The starting design was an antibody Fv modelled against the mitochondrial-like propionyl-CoA carboxylase alpha chain of Xenia sp. Carnegie-2017, possibly a single domain of it. It sat with loops from both chains across a patch of target strands and their neighbouring loops. Every structure and outcome here reflects a computed view of the interface, not an experiment.

The target sequence: MNETQNNYSRNMKEKPKEDLTPFLDSPMPGTVISVTCEPGQEVAEGQEVCVVEAMKMQNSLCVQKSGRIKKVNCKPGDKILEGDRLIELE

The starting design: VH: EVQLVESGGGLVQPDGSLRLSCAVSGYTFGPVEMSNWIRQTPGKGLEWVASVYDSGSPIYNPSVKGRITISRDGSKNTFYLQMNSLRAEDTAVYYCAKGSIENFVTYFDVWGQGTLVTVSS VL: DIQLTQSPSSLSASVGDRVTITCRASKSIRFSGINLLNWYQQKPGRAPKLLIYAASTLQSGVPSRFSGSGSGTDFTLTISSLQPEDFATYYCQQDLGEPWTFGQGTKVEIK

H: and L: mark the binder's heavy and light chains, and residues without a prefix belong to the target. Numbering runs sequentially along each chain.

The target's K79 lay among several binder residues. L:D95 formed a salt bridge with it, L:L36 lay against it, and both H:T106 and the backbone of H:F104 hydrogen-bonded to it. L:F31 covered K79, I80 and L81, while H:F104 rested on P29 and G30. Elsewhere, H:Y53 met I33, H:I59 met P76, and H:P31, H:V32 and H:I101 lined the surface at E53 and Q58. Further salt bridges joined H:E102 to K56 and L:E98 to K75.

Trial 1, L:L36D + L:D95G, was predicted to diminish binding sharply. Both original side chains had engaged K79, and the variant could not be placed reliably. The new aspartate apparently could not make up for losing the leucine and the original acid.

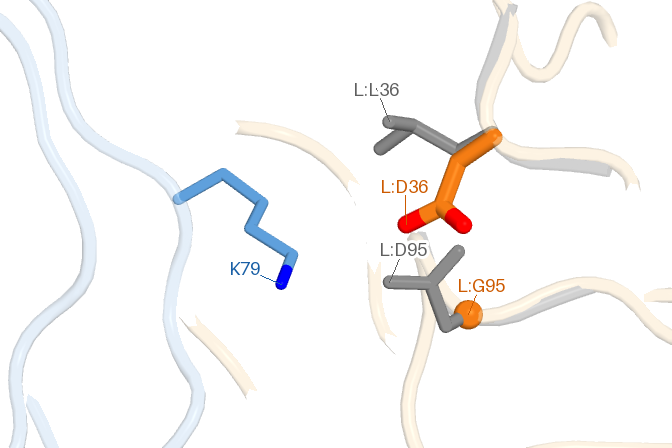
L:L36D + L:D95G are overlaid on the earlier pose near K79, with old side chains gray, new ones orange and target residues blue. Only one of the repeated predictions is pictured each time, with dashes for its possible hydrogen bonds; a bond that most other predictions lack is treated as absent in the text.

Trial 2, H:V32S + L:D95P, was expected to give a much weaker binder. The valine had rested on E53 and Q58, and the aspartate had paired with K79. No dependable pose emerged, so lost packing, lost charge and proline's constraint on the loop all remained possible causes.

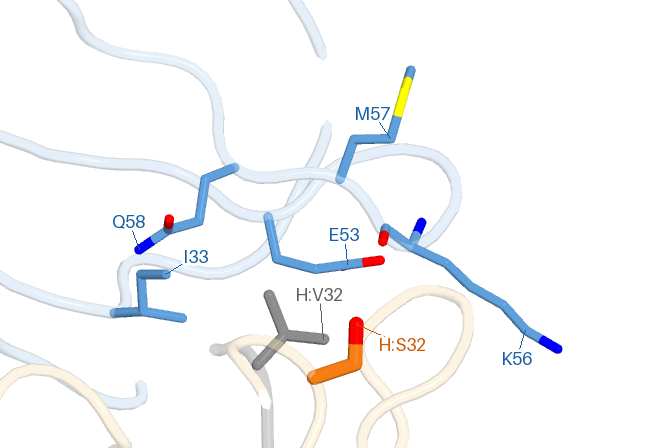
H:V32S is overlaid on the earlier pose beside E53, K56, M57 and Q58.

For trial 3, H:Y53V + L:F31L + L:E98D, the predicted effect was negative. These mutations removed aromatic rings from I33 and the K79 to L81 stretch, and shortened the acid that reached K75. The new pose was uncertain, and no single mutation could be blamed.

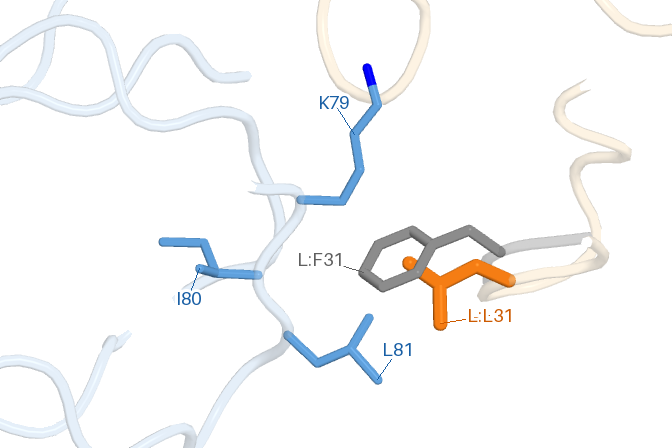
L:F31L is shown with K79, I80 and L81.

Trial 4, L:L36Q, was predicted to weaken binding greatly. Lysine has a hydrocarbon stem beneath its charged tip, and this CDR-L1 leucine plausibly suited that part of K79 better than a polar amide did. The variant gave no trustworthy pose to confirm this.

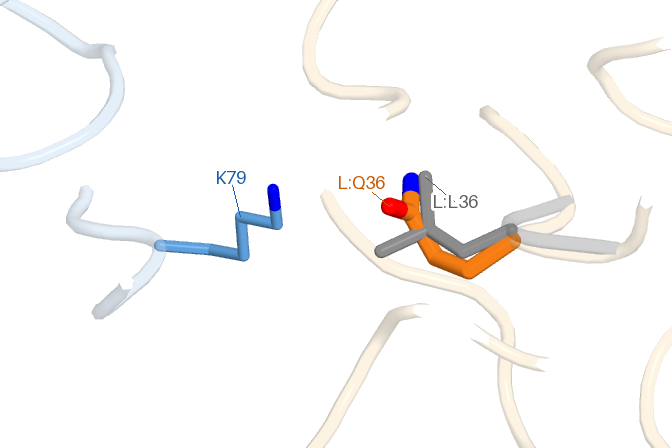
L:L36Q is superimposed on the earlier pose next to K79.

Trial 5, H:S57M + L:F31Y, was expected to yield a weaker binder. The serine had only brushed I33, S34, V35 and P76, while the phenylalanine had covered K79 to L81. A longer side chain or an added hydroxyl may have fitted poorly, but the placement was unresolved.

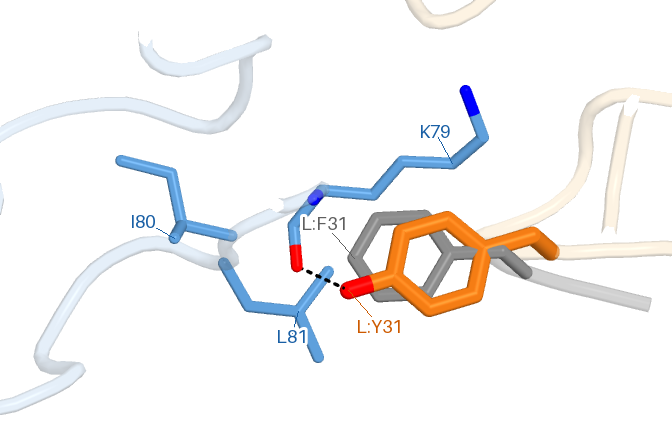
L:F31Y appears beside K79, I80 and L81.

In trial 6, H:Y53I + L:F31Y + L:L36P were predicted to diminish binding. They altered the packing partners of I33 and K79 to L81 together, and without a reliable pose their effects could not be separated.

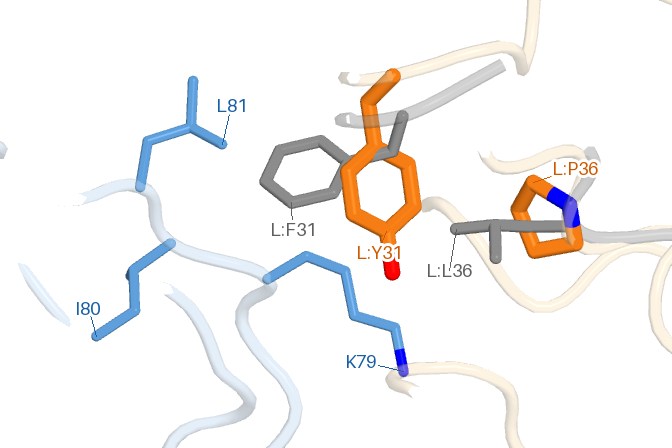
L:F31Y + L:L36P are overlaid on the earlier pose with K79, I80 and L81.

Trial 7, H:I59V + L:D95A, had a strongly negative predicted effect. Valine trimmed the side chain on P76, and alanine removed the charge facing K79. The pose was again unsettled. L:D95 had now been replaced in three heavy losses, suggesting that its salt bridge mattered, although it was never changed alone.

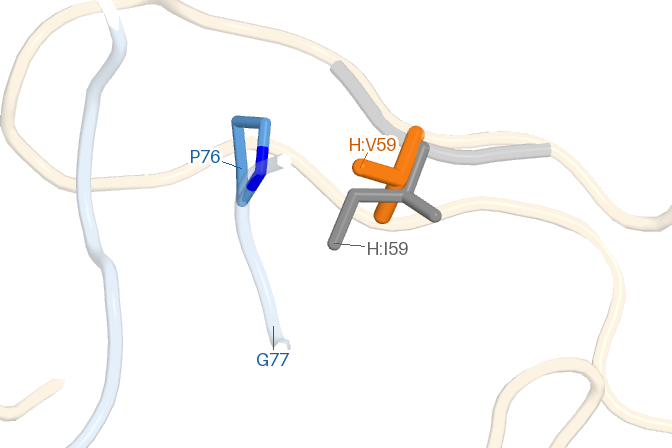
H:I59V is superimposed on the earlier pose near P76 and G77.

Trial 8, H:S55T, left predicted binding essentially unchanged. The serine had grazed I33 and S34, whereas the threonine hydrogen-bonded to Q58. That bond brought no evident benefit, and the starting design remained the best design so far.

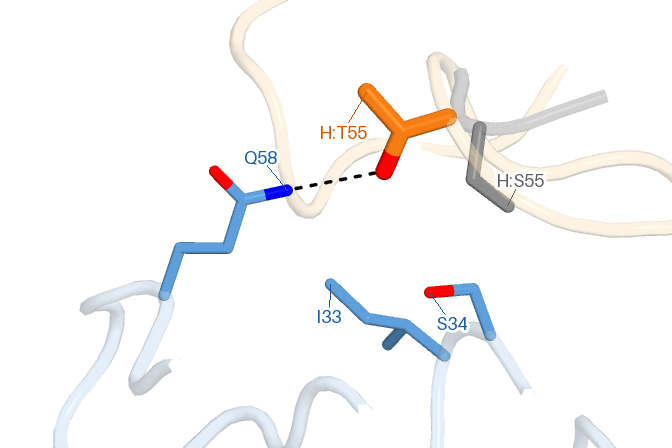
H:S55T is shown with I33, S34 and Q58.

Trial 9, H:I59M + L:E98T, was predicted to boost binding. Methionine kept the packing on P76, threonine replaced the salt bridge to K75 with a hydrogen bond, and L:D95 gained a backbone hydrogen bond to K79. The flexible methionine may have fitted the proline ring better, or the shorter threonine may have let CDR-L3 settle. Both mutations were carried forward.

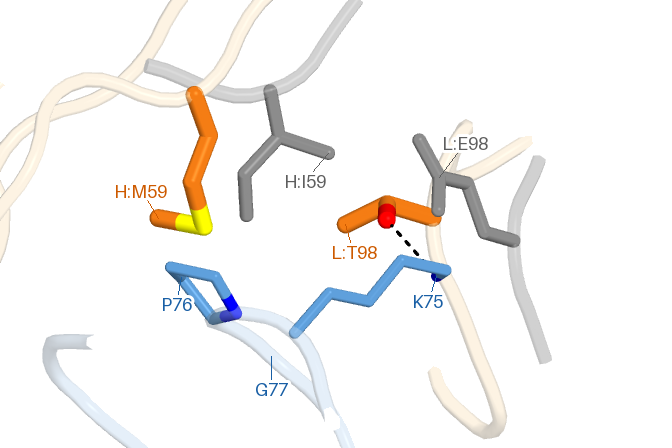
H:I59M + L:E98T appear with K75, P76 and G77.

Trial 10, H:M34R + H:T106N, was expected to make a stronger binder than the best design so far. The direct contacts did not explain this. Arginine put a positive charge near K79 where methionine had made no lasting contact, and asparagine only skimmed T31 and K79, giving up threonine's hydrogen bond.

The benefit may have come from adjustments elsewhere. L:D95 regained its salt bridge with K79, L:W100 came against G77, and H:S57 moved its hydrogen bond from the backbone of V35 to that of I33, although H:I101 lost its packing on T31 and E53. Both mutations were kept.

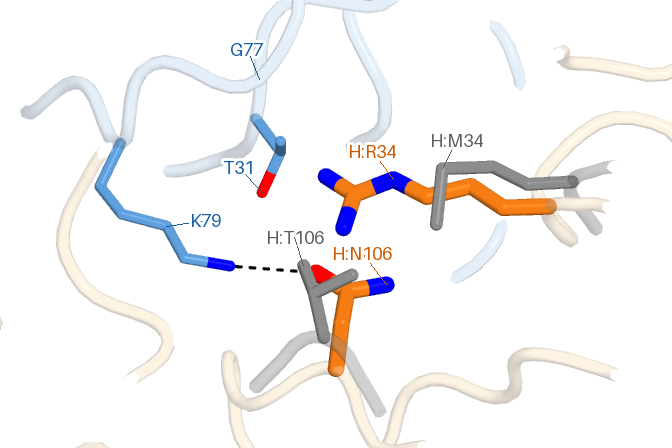
H:M34R + H:T106N are shown with T31, G77 and K79.

With H:M59N + H:E102Q in trial 11, the predicted effect was strongly negative. Asparagine still lay on P76 and added a hydrogen bond to its backbone, while glutamine touched K56 without the former salt bridge. H:S57 and H:I101 reverted to their previous contacts, and H:R34 was no longer close to K79. Either the lost hydrophobic bulk or the lost charge could have been responsible.

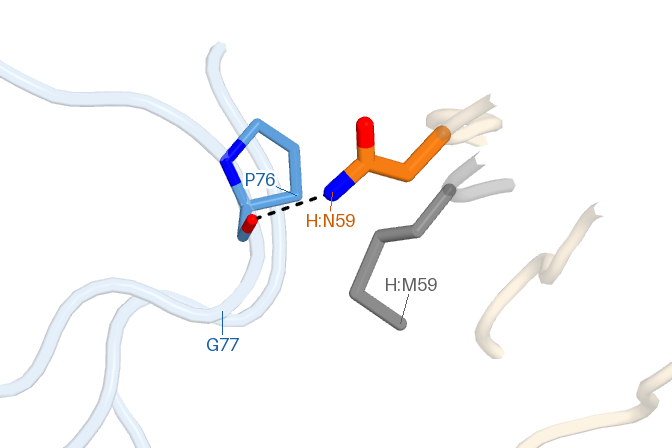
H:M59N appears beside P76 and G77.

Trial 12, H:Y53D + L:L96D, was predicted to weaken binding severely. Acids replaced the ring on I33 and a leucine at the fringe of K79, and no credible pose resulted. Putting charge against nonpolar I33 was one likely cost.

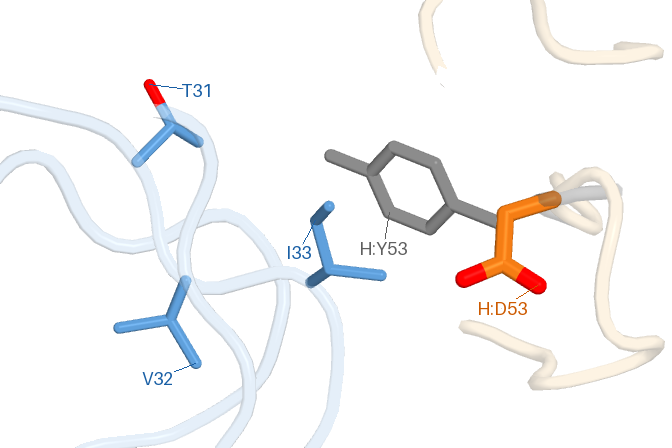
H:Y53D is overlaid on the earlier pose with T31, V32 and I33.

Trial 13, L:W100Y, was predicted to strengthen binding. Tryptophan had leaned on G77, and tyrosine hydrogen-bonded to its backbone instead. Glycine leaves its backbone accessible, which may have suited a smaller ring bearing a hydroxyl. The mutation joined the best design so far.

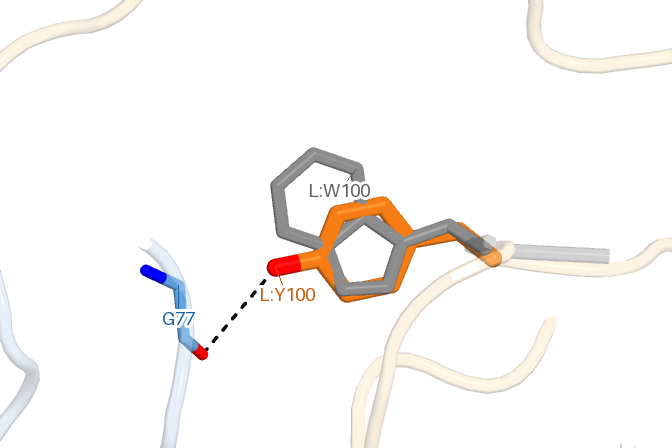
L:W100Y is shown next to G77.

For trial 14, H:E33D + H:P58A + L:I34T, the predicted effect was positive. Before and after, H:33 and L:34 made no consistent target contact, and H:58 only brushed P76. Meanwhile H:N106 gained a hydrogen bond to K79, and L:Y100 lost its bond to G77. The benefit was presumably indirect, perhaps through loop shape, and all three mutations were retained.

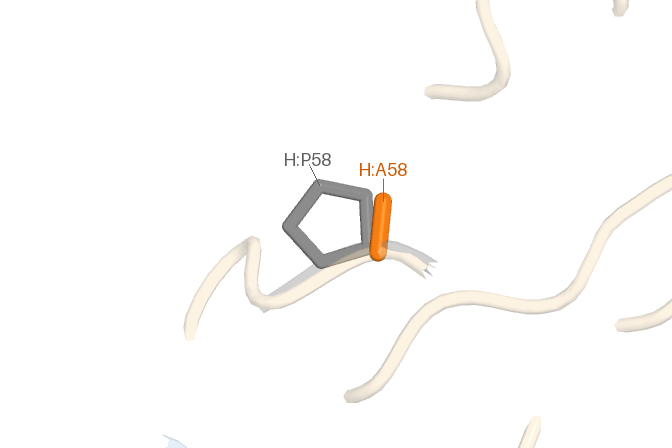
H:P58A is shown with no target residue near enough to draw.

Trial 15, L:L36F, was expected to produce a far weaker binder. Phenylalanine kept the neighbour of K79 hydrophobic, yet the complex could not be modelled with confidence. Together with the glutamine result, this suggested that leucine's size and shape mattered as well as its nonpolar character.

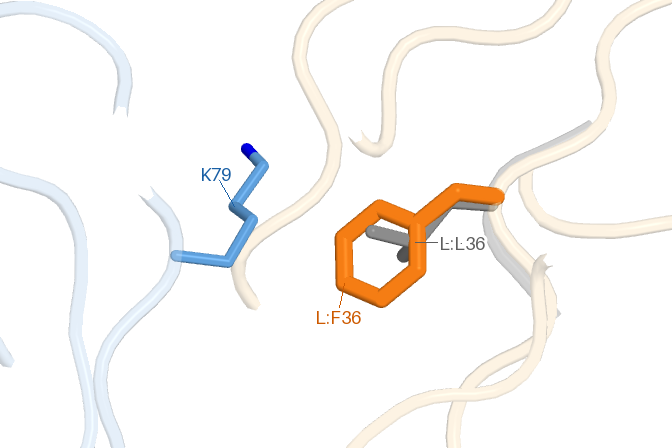
L:L36F is superimposed on the earlier pose beside K79.

Trial 16, H:G30D + H:A58S + H:E102S, had a roughly neutral predicted effect and was not adopted. H:30 still had no steady contact, and H:58 still grazed P76. Serine gave up the packing and salt bridge with K56, so that pairing seemed dispensable here. This cast more suspicion on H:M59N in trial 11, without proving the case.

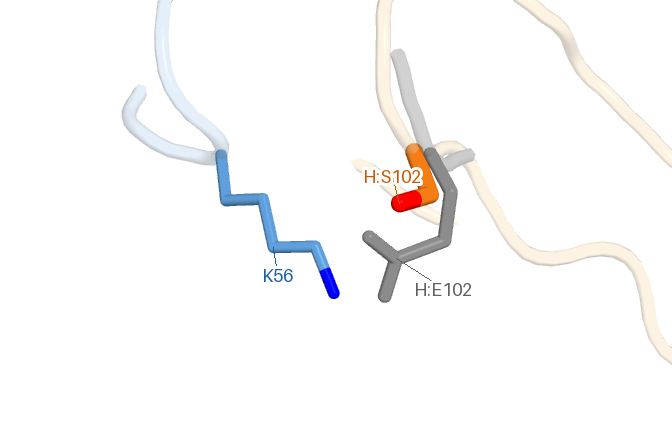
H:E102S appears with K56.

In trial 17, H:Y53P + H:I101H were predicted to diminish binding greatly. The old side chains had rested on I33 and E53, respectively, and the variant found no convincing pose. Proline may have distorted CDR-H2, or histidine may have fitted poorly in isoleucine's place.

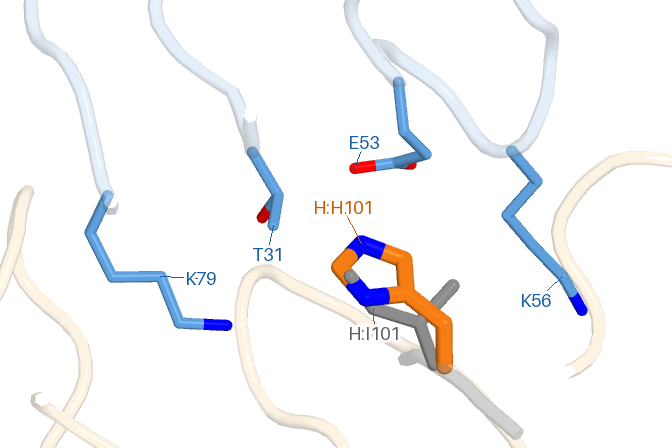
H:I101H is overlaid on the earlier pose with T31, E53, K56 and K79.

Trial 18, H:Y53L + H:M59V + L:T98Q, was expected to give a much weaker binder. Leucine only skimmed V32 and I33, where tyrosine had packed against I33. Valine stayed on P76, and glutamine traded threonine's faint contact with K75 for a hydrogen bond to the P76 backbone. The pose shifted, and H:S57 lost its hold on I33 and S34, losses that probably outweighed the new bond.

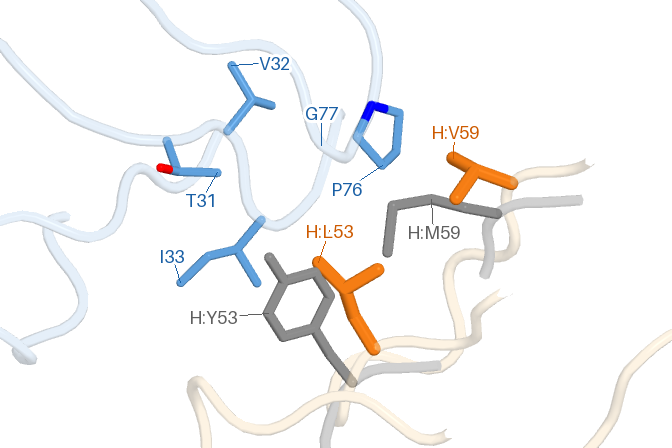
H:Y53L + H:M59V are shown with T31, V32, I33, P76 and G77.

The best design overall came from trial 14. It carried H:E33D + H:M34R + H:P58A + H:I59M + H:T106N + L:I34T + L:E98T + L:W100Y, had a confidently modelled interface, and was predicted to bind far better than the start.

Its sequence: VH: EVQLVESGGGLVQPDGSLRLSCAVSGYTFGPVDRSNWIRQTPGKGLEWVASVYDSGSAMYNPSVKGRITISRDGSKNTFYLQMNSLRAEDTAVYYCAKGSIENFVNYFDVWGQGTLVTVSS VL: DIQLTQSPSSLSASVGDRVTITCRASKSIRFSGTNLLNWYQQKPGRAPKLLIYAASTLQSGVPSRFSGSGSGTDFTLTISSLQPEDFATYYCQQDLGTPYTFGQGTKVEIK

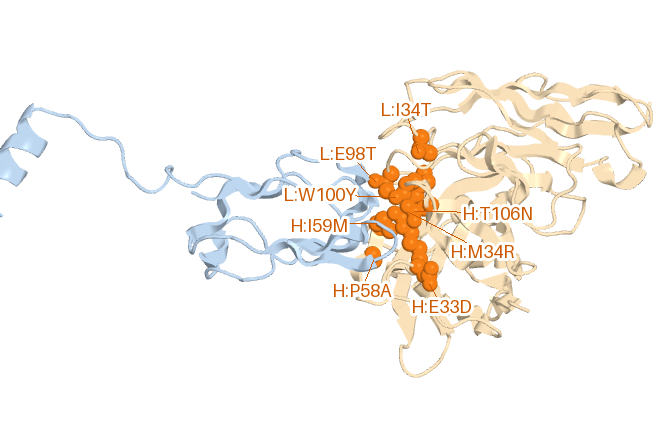
The whole final complex is shown with the target pale blue, the binder pale orange and the side chains that differ from the start as orange spheres.

Above all, the predictions favored a close fit around K79: an acid at L:95, leucine at L:36, phenylalanine at L:31, and hydrogen bonds from H:N106 and the H:F104 backbone. The evidence was clearest at L:36, where a polar and a bulkier replacement each did heavy damage alone. They also favored tyrosine at L:100 near G77 and, judging from combined mutations, tyrosine at H:53 on I33, a small serine at H:57, methionine at H:59 on P76, and nonpolar side chains at H:32 and H:101 against E53.

The salt bridges to K75 and K56 appeared negotiable, and an extra hydrogen bond was no guarantee of better predicted binding. What the predictions argued against was removing the acid facing K79, replacing the leucine beside it, or trading away the aromatic and hydrophobic packing around it.